The target was an M67 family metallopeptidase from Helicobacter.

Target sequence: MCLKLSTQHYQALLEHATKDSKLECCGYLLGYSQQNQNILNSIYPMRNAHSFPQTHFAFVPQEQLQVFHHCKSQNLQIIGIYHSHPSSPPIPSKEDLRFAYFEELSFLIISLQYGINLASYRISHNHTREERIEILGNSLR

Starting nanobody, numbered sequentially rather than by an antibody scheme: QVQLQESGGGLVQPGGSLRLSCAASGTTRPSLIMGWYRQAPGKERELVASIFAPDTPYYAESVEGRFTISRDNVKNTLYLQMNSLKPEDTAMYYCRDFESNSWGQGTQVTVSS

Predicted starting complex, target first:
Amino acid sequence: MCLKLSTQHYQALLEHATKDSKLECCGYLLGYSQQNQNILNSIYPMRNAHSFPQTHFAFVPQEQLQVFHHCKSQNLQIIGIYHSHPSSPPIPSKEDLRFAYFEELSFLIISLQYGINLASYRISHNHTREERIEILGNSLR
Amino acid sequence: QVQLQESGGGLVQPGGSLRLSCAASGTTRPSLIMGWYRQAPGKERELVASIFAPDTPYYAESVEGRFTISRDNVKNTLYLQMNSLKPEDTAMYYCRDFESNSWGQGTQVTVSS
Repeated sequence: MCLKLSTQHYQALLEHATKDSKLECCGYLLGYSQQNQNILNSIYPMRNAHSFPQTHFAFVPQEQLQVFHHCKSQNLQIIGIYHSHPSSPPIPSKEDLRFAYFEELSFLIISLQYGINLASYRISHNHTREERIEILGNSLR
Repeated sequence: QVQLQESGGGLVQPGGSLRLSCAASGTTRPSLIMGWYRQAPGKERELVASIFAPDTPYYAESVEGRFTISRDNVKNTLYLQMNSLKPEDTAMYYCRDFESNSWGQGTQVTVSS
């Protein structure tokens, strides 16, 4: 199990997570899935619609439909979800266990607590598994 | 191949309630995005409610506060709880799996006194 992304993807994630570093950012990971590997093509930043965005995230429902249409038009798949933890470690919350039936999705967490730390997970009914993140050299300019 | 089967429609008085179900088969996991549409006579299908992984709902303005979408990922079944029904809710209701672009056959909801 692995999430593969480029240095450009990493920079885009950091730009989003640090734009308003006191609040959780969130979005979708778009790309392709092959043999238990999720290969990132692009991120899709989303607004955080949660009432308590310092410690929680929620998507704007109308924007989720736009993501679906975007994926169909670009021949992309939703391969995961990302969000940031401004003040906590990159560990899934109890709420994140709601993804238990979507274990093909990478669940990427960007912690800003002590510098920048990334962790990615696959969430199943009975447990959470950390997956390897591979940051590949810049293949796109 | 994803197959969808709706049930739970019927005749109900204004102010009443119905619960629609949509059983999905032919897939190894729940779809990331599912929803309910409706079509009244002489009108185009319109989105009523959708649910995105893991459980984020969206509602059309005309039904917000009265309808509740939910799903049971173990049974792979989508639900629509319809409360405070009005004659304008009369329509054929369709379940949709957005990922496979599959539609059910529909279940009729009729609200009349």

All structures and binding outcomes described here were computed, not measured.

## Variant 1: A53E and P54G

Introducing A53E and P54G into the binder greatly decreased its predicted affinity for the target. In the binder's CDR2, Ala53 had rested against target Phe102, and Pro54 against target Arg98 and Phe99. The variant could not be placed reliably, so its contacts were unknown. Replacing a rigid proline with glycine may have loosened the loop, though the glutamate could also have contributed.

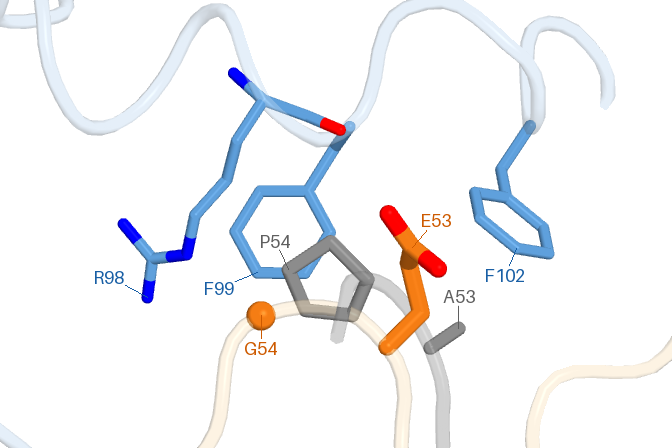
A53E and P54G near target Arg98, Phe99 and Phe102, with old side chains in gray, new ones in orange and target residues in blue. Each close-up shows one of several predicted models, with close polar atoms joined by dashes; the description keeps to bonds found in a majority of the models.

## Variant 2: A53R and T56V

With A53R and T56V present, the binder's hold on the target was predicted to loosen sharply. Binder Thr56 had lain against target Gln64, and valine kept its shape while removing its hydroxyl. Arginine put a long, positive side chain where alanine had met target Phe102. No dependable bound structure emerged to show which change mattered.

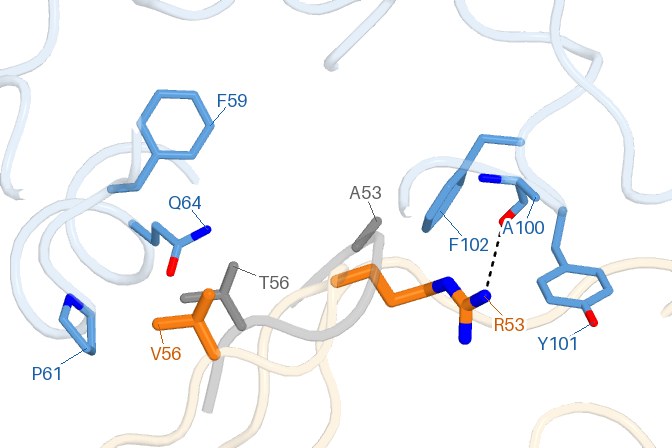
A53R and T56V, with target residues including Pro61, Gln64 and Phe102.

## Variant 3: A53E

It seemed that A53E alone left predicted affinity lower. Again the binding arrangement was uncertain, but the starting design evidently accommodated alanine beside target Phe102 more readily than glutamate. The decline was smaller than in variant 1, suggesting that P54G had added a penalty there.

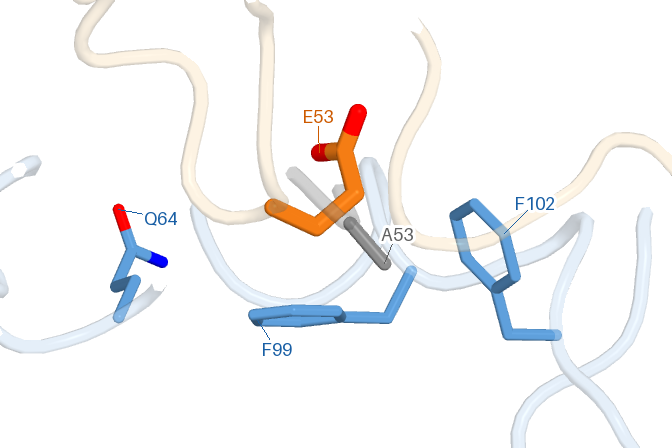
A53E beside target Gln64, Phe99 and Phe102.

## Variant 4: F52L

Introducing F52L brought no real shift in predicted binding. In CDR2, Phe52 had packed against target Gln64 and Leu65. Leucine kept Gln64 and traded Leu65 for target Tyr28 and Phe59, while binder Thr56 lost its contact with Gln64. One set of hydrophobic contacts apparently compensated for another, and the starting design remained the current lead.

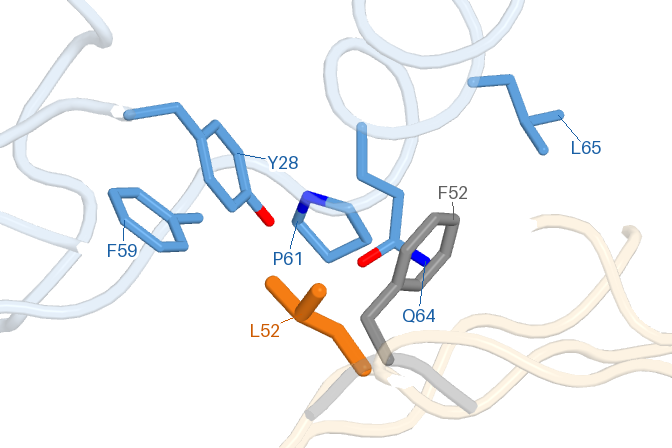
F52L among target Tyr28, Phe59, Pro61, Gln64 and Leu65.

## Variant 5: Y58Q and E99G

Next to the current lead, the variant with Y58Q and E99G was predicted to bind worse. Binder Tyr58 in CDR2 had covered target Pro61 and Gln62, whereas Glu99 in CDR3 only grazed target Phe68. Aromatic rings stack well on proline, so losing the tyrosine was a plausible cost, but there was no trustworthy model of the complex to support this.

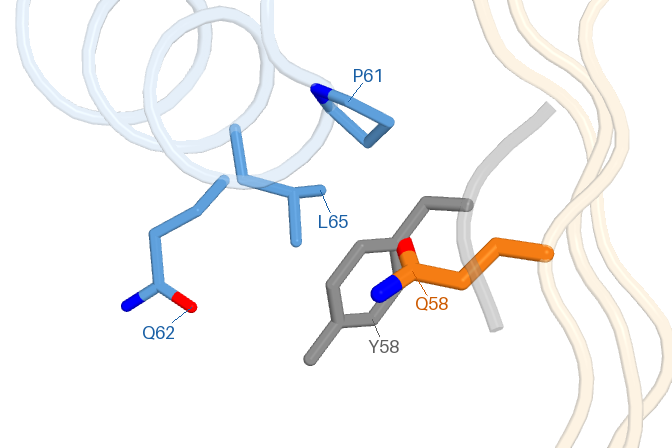
Y58Q near target Pro61, Gln62 and Leu65.

## Variant 6: I33G and T56S

Introducing I33G and T56S greatly increased the binder's predicted affinity. Both side chains shrank and their own contacts faded: Gly33 in CDR1 hardly reached target Phe68, on which isoleucine had packed, and Ser56 only brushed target Pro61 and Gln64.

The gains appeared nearby. Binder Leu32 now met target Phe68, binder Phe52 met target Pro61, and binder Arg29 met target Phe102, although the salt bridge from binder Asp55 to target Arg98 was lost. Removing bulk may have let the loops settle more snugly, but neither mutation was tested alone. This variant became the current lead.

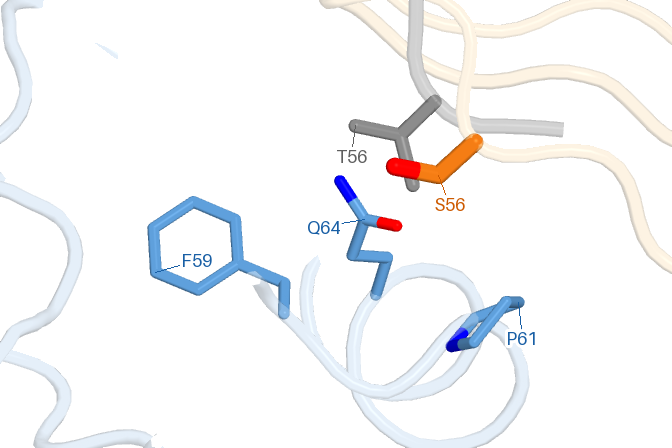
T56S beside target Phe59, Pro61 and Gln64.

## Variant 7: S31T and L32M

With S31T and L32M in CDR1, the binder's grip was expected to weaken. Threonine, like serine, scarcely touched target Phe102, and methionine met the same hydrophobic patch as leucine: target Phe68, Ile78, Phe102 and Leu105. The contacts therefore did not explain the decline. Branched leucine may have fitted this patch better than flexible methionine.

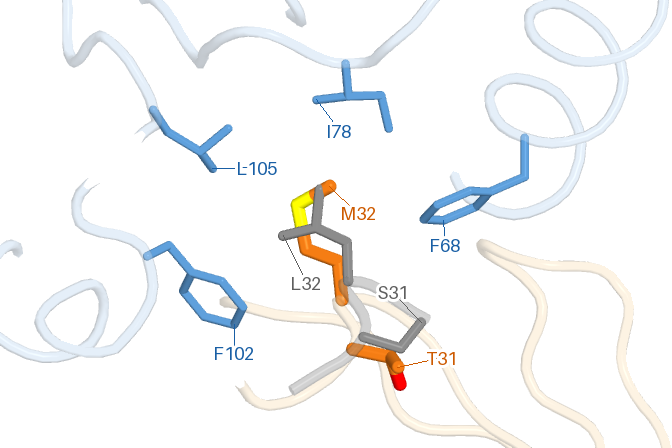
L32M and S31T, with target Phe68, Ile78, Phe102 and Leu105.

## Variant 8: P57A

P57A appeared to leave computed affinity higher. Both proline and alanine at this CDR2 position made only glancing contact with target Pro61. Elsewhere, binder Asp55 regained its salt bridge to target Arg98, while binder Ala53 lost a backbone hydrogen bond to target Gln64. The benefit was probably indirect, arising as the loop adjusted without proline's constraint. The mutation was carried into the current lead.

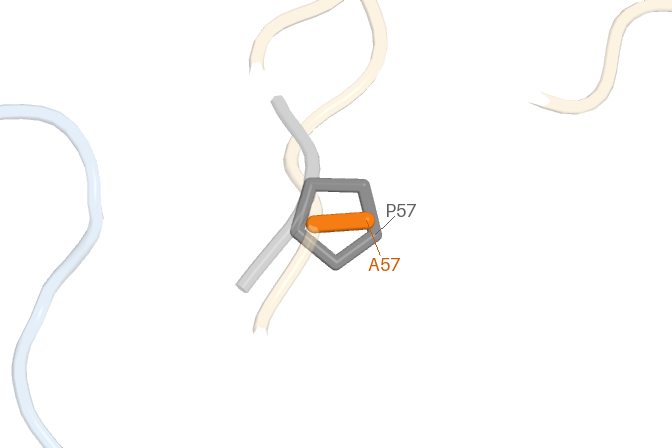
P57A, with no target residue close enough to be drawn.

## Variant 9: F52V and S56G

Introducing F52V and S56G gave a decline in predicted binding. In the current lead, Phe52 spanned target Pro61, Gln64, Leu65 and Phe68, and Ser56 formed a hydrogen bond to Gln64. The smaller valine gave up Pro61 and Leu65, and glycine lost the serine's bond. New backbone hydrogen bonds from binder Val52 to Gln64 and from Ala53 to target Tyr28 and Gln64 apparently fell short of compensating, as did packing of binder Pro54 on target Phe59.

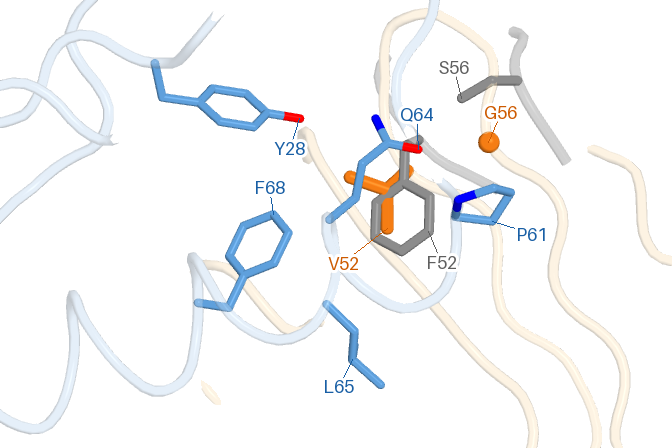
F52V and S56G near target Tyr28, Pro61, Gln64, Leu65 and Phe68.

## Variant 10: R29S and F52I

Compared with the current lead, the variant carrying R29S and F52I bound less well in the prediction. Arg29 in CDR1 had packed against target Phe102 and formed a salt bridge with target Glu104, and short, neutral serine did neither. Ile52 kept most of phenylalanine's partners but missed target Pro61. Binder Ala53 regained its backbone bond to target Gln64, while the Asp55 bridge to target Arg98 disappeared. Either mutation could have been responsible.

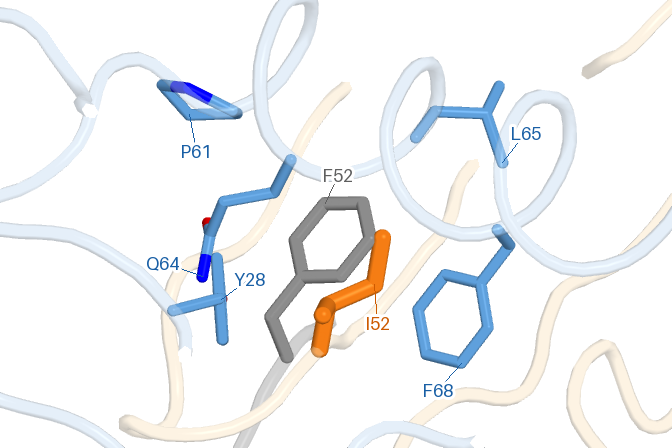
F52I among target Tyr28, Pro61, Gln64, Leu65 and Phe68.

## Variant 11: F52M and D55E

Introducing F52M and D55E decreased modelled affinity. Methionine, like valine and isoleucine, failed to reach target Pro61, hinting that the broad phenylalanine ring suited this lead. Glu55 kept aspartate's charge but had no lasting target contact, showing that charge alone did not preserve the bridge to target Arg98. The backbone bond from binder Ala53 to target Gln64 reappeared without rescuing the variant.

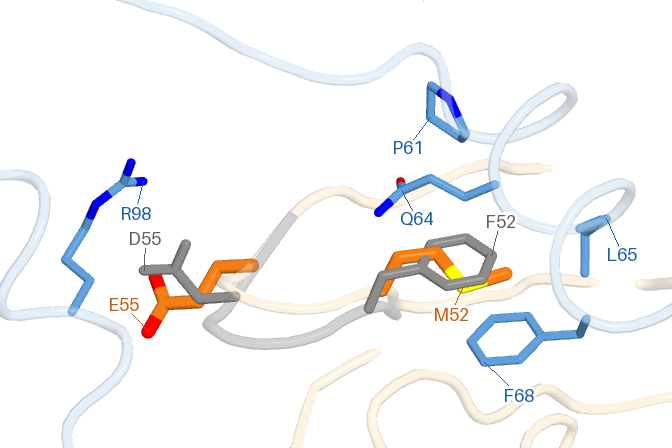
F52M and D55E, with target Pro61, Gln64, Leu65, Phe68 and Arg98.

## Variant 12: A53E and N101D

With A53E and N101D present, the binder's hold was predicted to tighten. In CDR3, Asn101 had barely reached target Lys72, whereas negatively charged aspartate formed a salt bridge with it. Glu53 stayed against target Phe102 and made backbone hydrogen bonds to target Tyr28 and Gln64. Binder Pro54 shifted from target Arg98 to Phe59.

A53E had been unfavorable in the starting design. The intervening mutations may have made room for it, or N101D may have outweighed its cost. Both mutations entered the current lead.

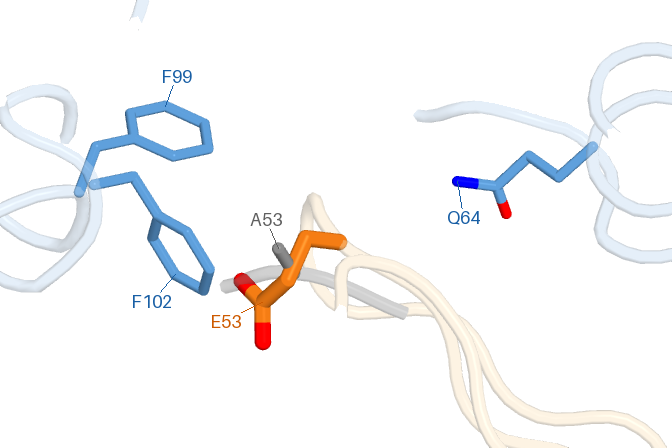
A53E near target Gln64, Phe99 and Phe102.

## Variant 13: E53D and Y58W

It seemed that E53D and Y58W left predicted affinity lower. The shorter Asp53 lost the packing on target Phe102 and the backbone bonds to target Tyr28 and Gln64, and binder Pro54 left target Phe59. Trp58 met target Pro61 and Gln62 just as tyrosine had. The contacts pointed toward position 53, although a cost from the larger ring could not be excluded.

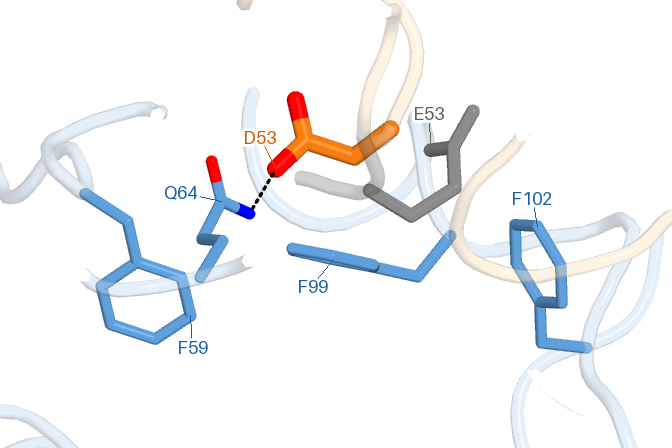
E53D beside target Phe59, Gln64, Phe99 and Phe102.

## Variant 14: R29Y and E99Y

Introducing R29Y and E99Y produced a steep decline in predicted binding. Tyr29 still lay against target Glu104 but could not form a salt bridge, and it lost target Phe102. Tyr99 kept glutamate's contact with target Phe68 and added packing and a hydrogen bond to the backbone at target Ile78, while binder Tyr58 lost target Gln62. Together with variant 10, this suggested that Arg29 mattered, though the bulk of Tyr99 may also have hurt.

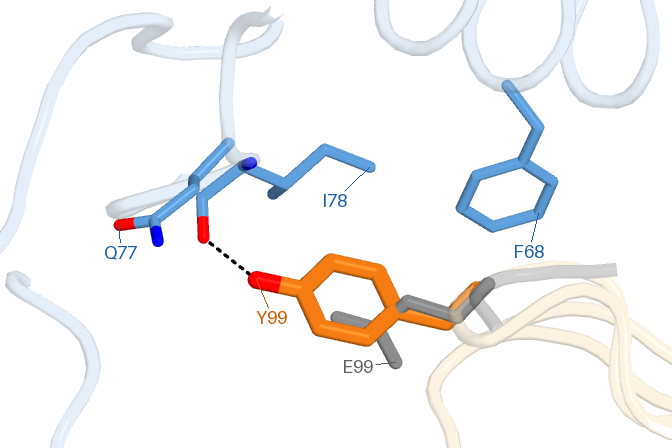
E99Y near target Phe68, Gln77 and Ile78.

## Variant 15: D55G

Next to the current lead, the D55G variant was predicted to bind about equally well. Glycine gave up the salt bridge to target Arg98 and only skimmed target Gln64. Neighboring binder Pro54, however, gained packing on target Tyr28 and Ile81 and a backbone hydrogen bond to Gln64. The bridge thus seemed replaceable, and the mutation was not carried forward.

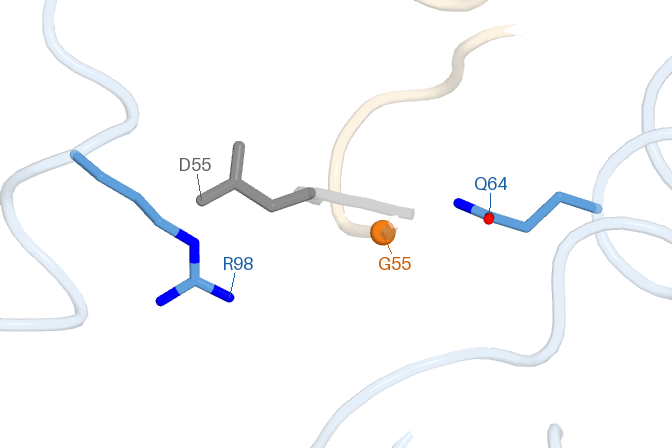
D55G with target Gln64 and Arg98.

## What the predictions favored

The best design was variant 12, which carried I33G, A53E, T56S, P57A and N101D and was predicted to bind far better than the starting nanobody.

Final sequence: QVQLQESGGGLVQPGGSLRLSCAASGTTRPSLGMGWYRQAPGKERELVASIFEPDSAYYAESVEGRFTISRDNVKNTLYLQMNSLKPEDTAMYYCRDFESDSWGQGTQVTVSS

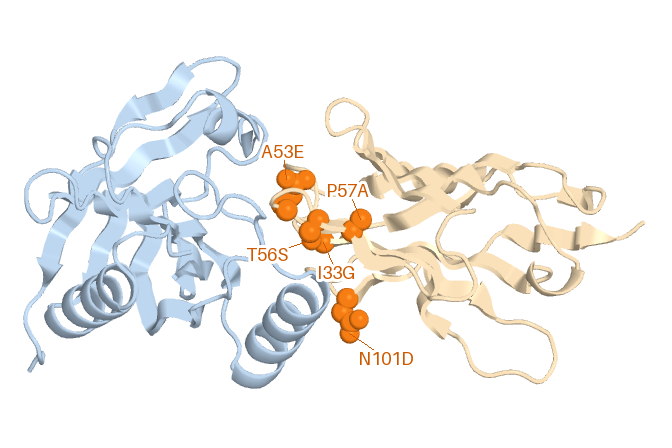
The final complex, with the target in pale blue, the binder in pale orange and side chains that differ from the start as orange spheres.

The predictions favored hydrophobic side chains at the center of the interface. Binder Leu32 covered the patch around target Phe68, Ile78, Phe102 and Leu105, and Phe52 spanned target Pro61, Gln64, Leu65 and Phe68. Around them, binder Tyr58 lay on target Pro61, Pro54 on Phe59 and Phe99, Pro30 on Tyr101 and Phe102, and Phe98 on Leu65 and Phe68.

They also favored complementary charges, with binder Arg29 facing target Glu104 and binder Asp101 facing target Lys72, while the Asp55 bridge to target Arg98 was optional. Small residues suited binder positions 33, 56 and 57, with serine at 56 still able to hydrogen bond to target Gln64. Glutamate at 53 featured in a gain only in the matured background, alongside Asp101.

The predictions argued against replacing Arg29, Leu32, Pro54 or Tyr58, placing arginine or aspartate at 53, or putting valine, isoleucine or methionine at 52. Each of these cautions came from paired mutations, so none isolated the effect of one side chain.